# Minibinder design against a SWIM zinc finger protein

A tryptophan projects from a helix of the target, a SWIM zinc finger family protein from Eubacteriales, one turn from a glycine. The starting design, a 64-residue minibinder, meets this surface with its second and third helices.

Target sequence: MGLIEMASGNSVWRGMDYYENKKVVSWEQTGTDTYDGIVSGSGGNRYTVHIDKAHPRKSTCNCPFAEGRRVICKHMIALYFTAESKVAKDF

Starting design: MEEEVKRLVEEFRRKAREKGVSERKVNRAIQEMYEIYKEVRNGGEKAFRRFRKLFELQMKKVLN

Co-folded model of the target and the binder:
């Protein structure tokens, strides 16, 4: 089960919006299935995001919604779509 | 647009019944889709097309 399937519909919806509005400031692939990135949030805040495609529950974000939880937030989805643009293009 | 959403919901419920999927799971998913639709209805054809794609993804996830 991947990131998109584990996320709520709202997180996917908002993540696509973030992707289209280029809210992912920077990103880097850090392993075969892992990416790190910086995502711009509301009010000029920036969040540090880690995603793991193979183990989505290991993904992290320091935003208020996701910090300290095992959930998939919109920032993680935005990073995923940005790093894997073919997935976003098919959506 | 509202009529098309109602048809999507009816199809989702029909398929879920055929597969024996929990009505609780289906109702929760439908409620989430209607909440998103409130933001979509004023967004035009492109926004609705993406909403439909999201609806199909959620339906596939719930129906397994």
């Amino acid at each position: 089960m991947g990131l998109i399937e584990m996320a709520s519909g709202n997180s996917v919806w908002r993540g696509m919006d973030y992707y289209e509005n280029k809210k992912v400031v920077s990103w880097e692939q850090t392993g075969t299935d892992t990416y790190d990135g910086i995502v711009s949030g509301s009010g000029g805040n920036r969040y540090t995001v880690h995603i793991d495609k193979a183990h989505p529950r290991k993904s992290t974000c320091n935003c208020p919604f996701a910090e300290g939880r095992r959930v998939i937030c919109k920032h993680m989805i935005a990073l995923y779509f940005t790093a894997e643009s073919k997935v976003a293009k098919d959506f | 647009m509202e009529e098309e959403v109602k048809r999507l919901v009816e199809e989702f419920r029909r398929k879920a019944r055929e597969k024996g999927v929990s009505e609780r799971k289906v109702n929760r998913a439908i409620q989430e889709m209607y909440e998103i639709y409130k933001e979509v209805r004023n967004g035009g054809e492109k926004a609705f097309r993406r909403f439909r794609k999201l609806f199909e993804l959620q339906m596939k996830k719930v129906l397994n």

All structures and effects described here come from computer prediction, not measurement. Each round changes the template, meaning the best design so far.

## Round 1: M33F and E39P

With M33F and E39P, the binder is predicted to bind much more loosely. In the template, Met33 grazes target Gly9 and Glu39 forms a salt bridge with target Arg14, but the variant cannot be placed reliably. Proline removes the charge and may distort helix 2, although either change could be responsible. Neither is kept.

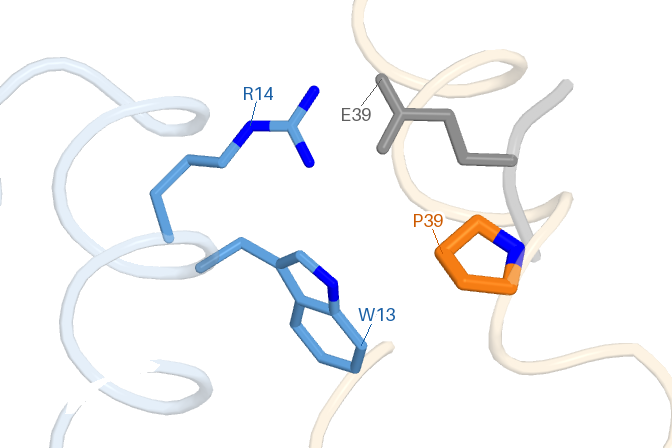
E39P beside target Trp13 and Arg14, with the old side chain gray, the new one orange and target residues blue. The close-ups each come from a single predicted structure, whose polar contacts are dashed; some don't hold up in repeat predictions, and the text doesn't count them.

## Round 2: V40I

V40I seems to diminish predicted affinity. Binder Val40, on helix 2, rests against target Trp13, and the isoleucine variant finds no convincing fit. Both residues are hydrophobic and branched, so the extra carbon may simply crowd the ring. Valine stays.

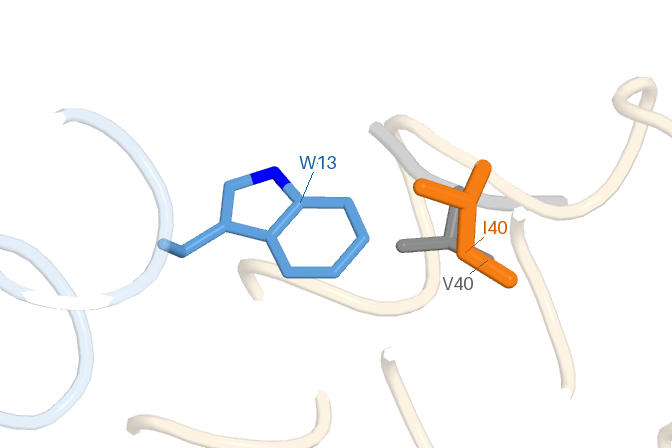
V40I with target Trp13.

## Round 3: E39D and Q58Y

In the E39D and Q58Y variant, modelled recognition of the target is poorer than in the template. Binder Glu39 originally pairs with target Arg14, while Gln58 on helix 3 lies against target Gly9. The new contacts are uncertain. Aspartate may be too short or tyrosine too bulky, and both are dropped.

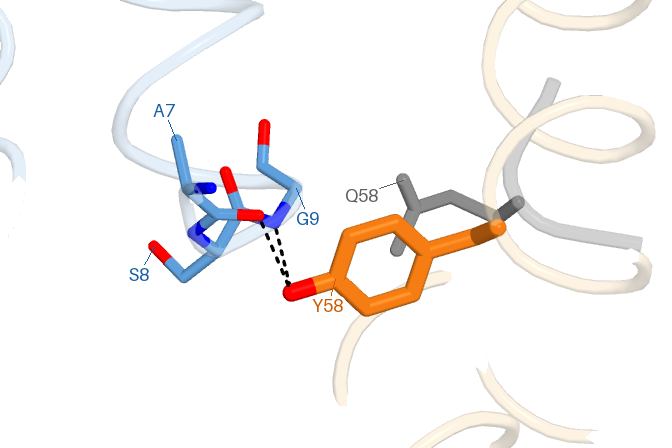
Q58Y near target Ala7, Ser8 and Gly9.

## Round 4: L57P and K61E

Computationally, the binder carrying L57P and K61E compares very unfavorably with the template. On helix 3, Leu57 touches target Ile4 and Phe91, and Lys61 hydrogen-bonds to the backbone of target Glu5 and Ala7. No dependable complex emerges after the changes. Proline could break the helix, and glutamate cannot donate lysine's hydrogen bonds, so either might explain the loss. The template stands.

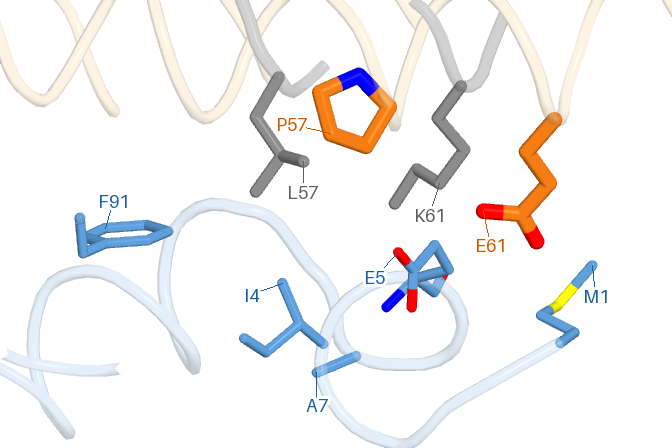
L57P and K61E with target Met1, Ile4, Glu5, Ala7 and Phe91.

## Round 5: F51Q

The predicted grip of the F51Q variant loosens sharply. Phe51, on binder helix 3, leans against target Trp13, whereas glutamine leaves the binding mode unresolved. A polar amide probably makes a poor substitute for an aromatic surface here, and the change is discarded.

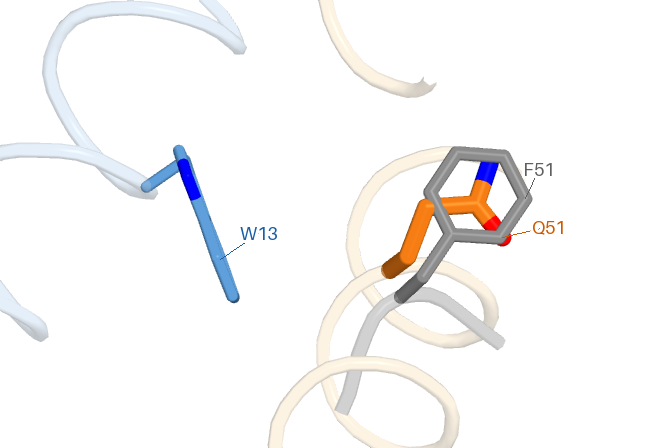
F51Q next to target Trp13.

## Round 6: I36T

Once I36T is introduced, the binder is expected to bind far more loosely. Ile36 on helix 2 covers target Gly9 and Trp13, and with threonine the binder has no clear position. Threonine keeps the branching but is smaller and polar, which suggests that this spot needs hydrophobic bulk. Isoleucine remains.

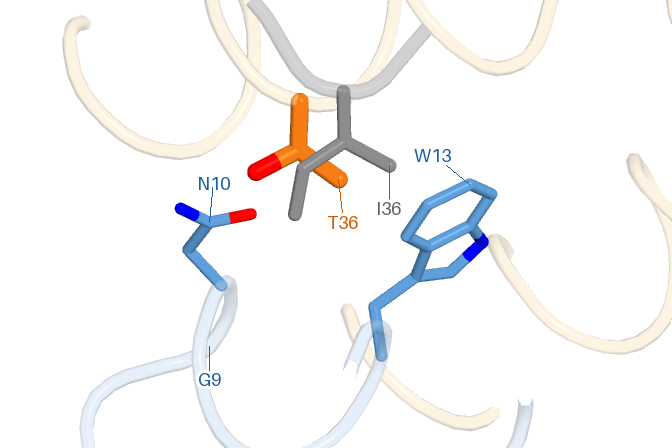
I36T with target Gly9, Asn10 and Trp13.

## Round 7: E39Q and L54I

E39Q with L54I seems to leave predicted affinity intact. Binder Gln39 trades the salt bridge to target Arg14 for a hydrogen bond and close contact with Trp13. Binder Ile54 keeps leucine's contacts with target Gly9, Val12 and Trp13 and adds Phe91. Losses elsewhere may offset these gains: binder Glu32 no longer rests against target Gly9, nor do binder Arg50 and Phe51 against Trp13. The template is unchanged.

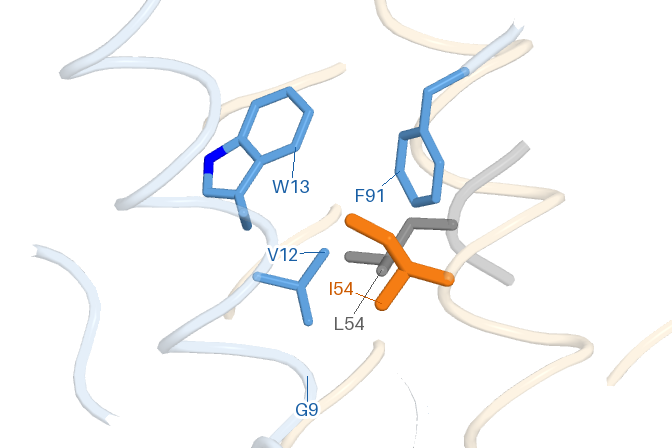
L54I among target Gly9, Val12, Trp13 and Phe91.

## Round 8: M33Y

In the M33Y variant, computed recognition is poorer than in the template. Binder Met33 only brushes target Gly9, and the variant's placement is uncertain, so the contacts do not explain the loss. A rigid ring may fit this part of helix 2 less well than flexible methionine, which stays.

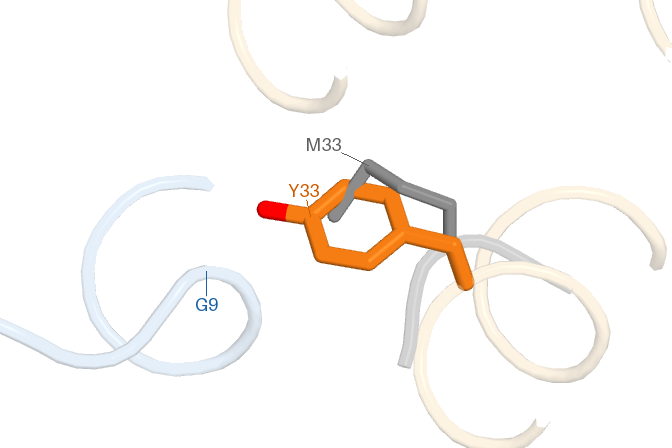
M33Y near target Gly9.

## Round 9: E32L and E39Q

Computationally, the binder carrying E32L and E39Q binds less favorably than the template. Glu32 on helix 2 originally hydrogen-bonds to the backbone of target Gly9 and Asn10, and Glu39 pairs with target Arg14. The variant yields no trustworthy interface. Leucine may sit poorly against polar backbone, but its effect cannot be separated from that of E39Q. Neither carries forward.

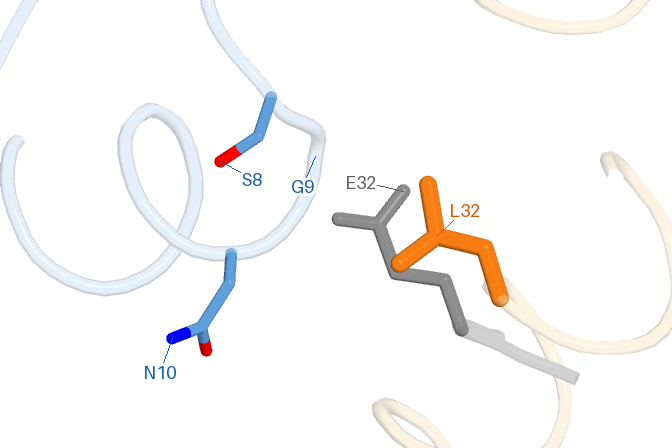
E32L beside target Ser8, Gly9 and Asn10.

## Round 10: Q58M

The modelled grip of the Q58M variant neither tightens nor loosens appreciably. Binder Gln58 touches target Gly9, while methionine finds no lasting partner. Binder Phe51 and Lys61 also lose their packing against target Trp13 and Glu5, respectively. The glutamine appears dispensable, but with nothing gained the template keeps it.

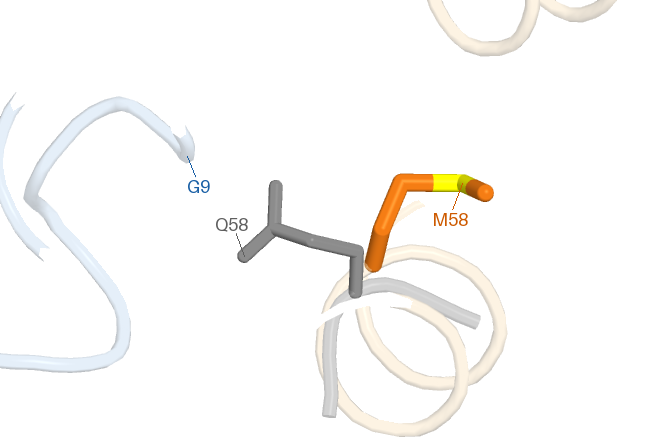
Q58M with target Gly9.

## Round 11: E32P

With E32P, the binder is predicted to bind about as before. Proline gives up glutamate's hydrogen bonds to the backbone of target Gly9 and Asn10 and makes no persistent contact of its own. Those bonds therefore seem optional, and their loss alone is unlikely to explain round 9. The template retains Glu32.

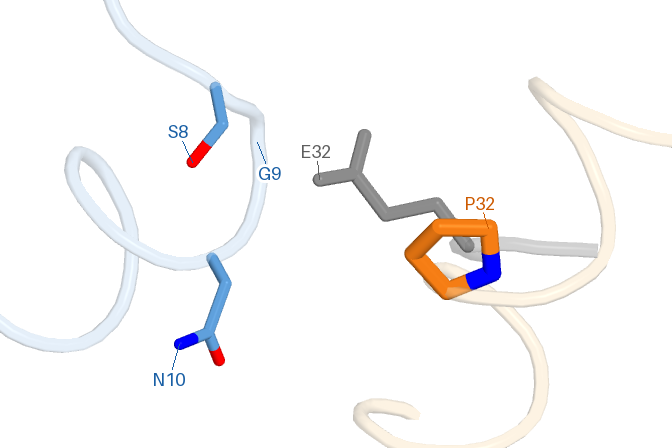
E32P near target Ser8, Gly9 and Asn10.

## Round 12: M33I and E39Q

M33I with E39Q seems to diminish computed affinity. The changes replace the binder residues that skim target Gly9 and pair with target Arg14, and the resulting complex is poorly defined. Since E39Q is tolerated alongside L54I, suspicion leans toward M33I, though it is never tested alone. Both are set aside.

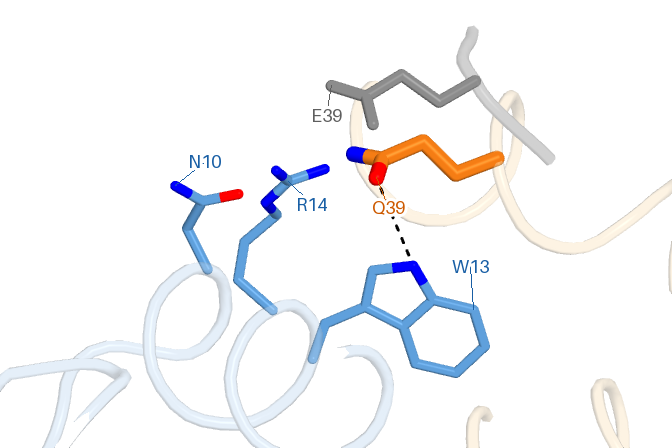
E39Q with target Asn10, Trp13 and Arg14.

## Round 13: F51W

In the F51W variant, predicted recognition improves over the template. Binder Trp51 lies against target Trp13, just as phenylalanine does. Together with the loss on glutamine, this suggests that a broad aromatic face suits the position. F51W enters the template.

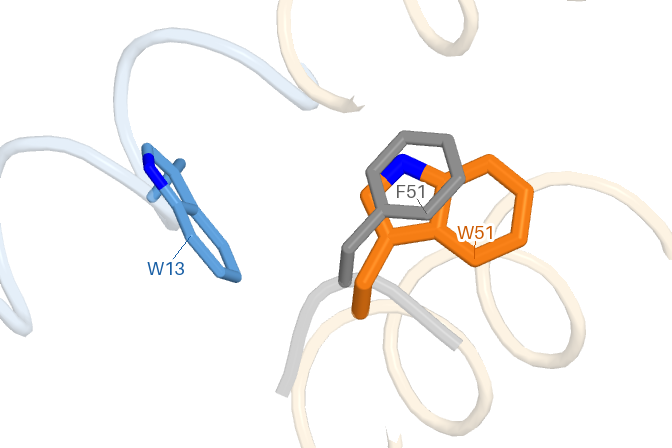
F51W beside target Trp13.

## Round 14: L57I

Computationally, the binder carrying L57I compares favorably with the template. Leu57 at this stage touches only target Ile4, whereas isoleucine also reaches Glu5 and Phe91. Binder Ile36 regains contact with target Gly9 as well. Branching closer to the backbone may fit this largely hydrophobic patch better. L57I joins F51W in the template.

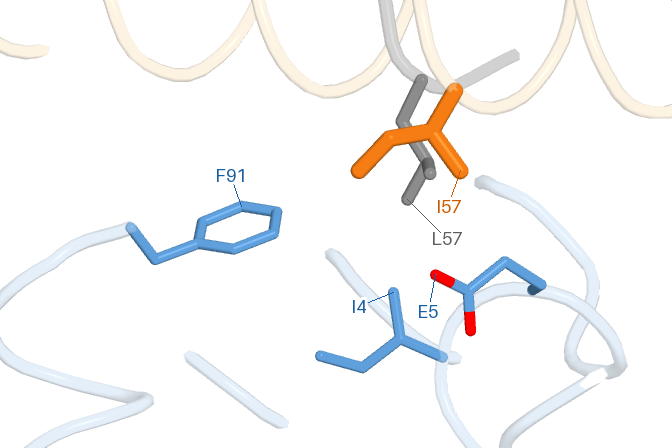
L57I with target Ile4, Glu5 and Phe91.

## Round 15: R28A and V40A

The predicted grip of the R28A and V40A variant tightens greatly. Position 28 on helix 2 has no consistent target contact before or after. Binder Ala40 still meets target Trp13, and binder Glu39 gains a hydrogen bond to that tryptophan. A smaller residue at 40 may let the ring settle closer, consistent with the loss on V40I, but R28A could also contribute. Both changes are kept.

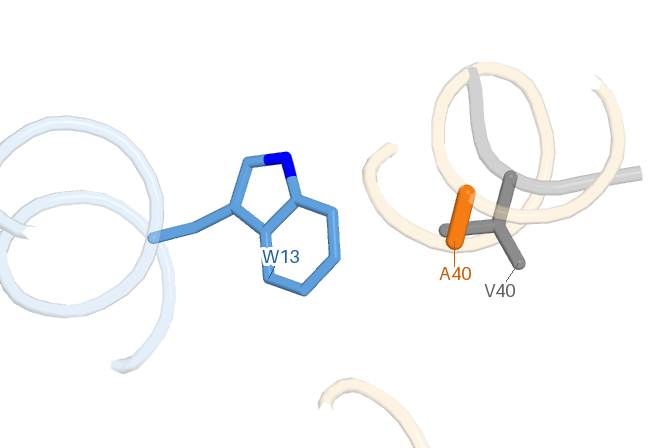
V40A next to target Trp13.

## Round 16: L54R

Once L54R is introduced, the binder is expected to bind far more loosely. Leu54 on helix 3 nestles among target Gly9, Val12, Trp13 and Phe91, and the arginine variant has no credible bound arrangement. Burying a long, charged side chain in this nonpolar hollow is probably costly. Leucine stays.

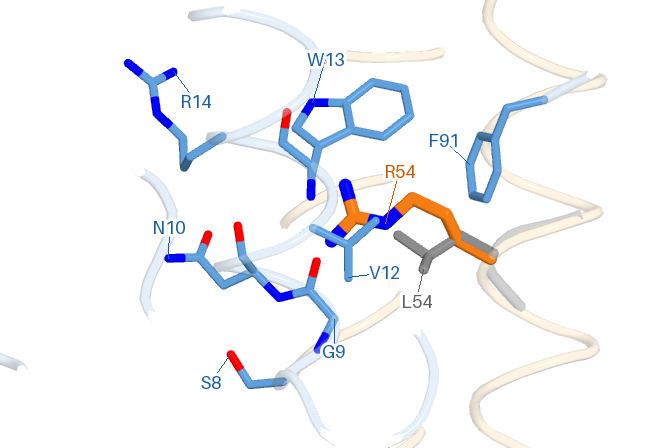
L54R, laid onto the template's pose, with target Ser8, Gly9, Asn10, Val12, Trp13, Arg14 and Phe91.

## The final design: R28A, V40A, F51W and L57I

The best design comes from round 15. It is predicted to bind far better than the starting design, and its interface is modelled with confidence.

Final sequence: MEEEVKRLVEEFRRKAREKGVSERKVNAAIQEMYEIYKEARNGGEKAFRRWRKLFEIQMKKVLN

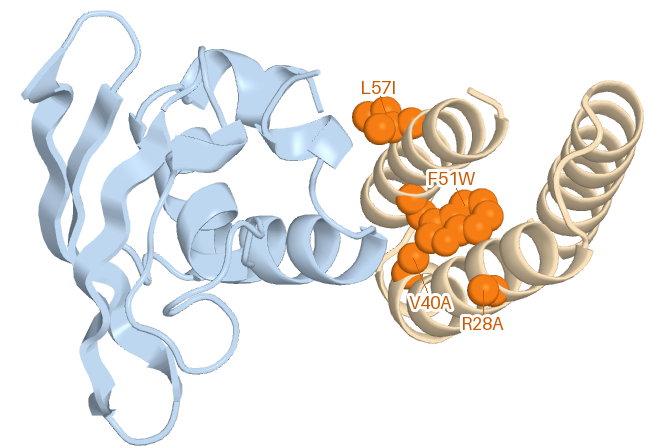
The final complex, with the target pale blue, the binder pale orange and side chains that differ from the start as orange spheres.

## What this target wants

The predictions favor a hydrophobic cradle around target Trp13 and Gly9. On the binder, that means isoleucine at 36, a large aromatic at 51 and leucine, or perhaps isoleucine, at 54. A small residue appears best at 40, although alanine is tested only together with R28A. Isoleucine at 57 extends the nonpolar surface to target Ile4 and Phe91.

Polar contacts line the rim. Binder Glu39 hydrogen-bonds to target Trp13, binder Arg50 pairs with target Glu20, and binder Lys53 and Lys61 reach the target's backbone, though none is changed in isolation. Binder positions 32 and 58 each tolerate a substitution that gives up their contacts.

The predictions disfavor polar or charged replacements at binder positions 36, 51 and 54, extra bulk at 40 and tyrosine at 33. Proline at 39 or 57 also looks best avoided, though each is seen only alongside another change.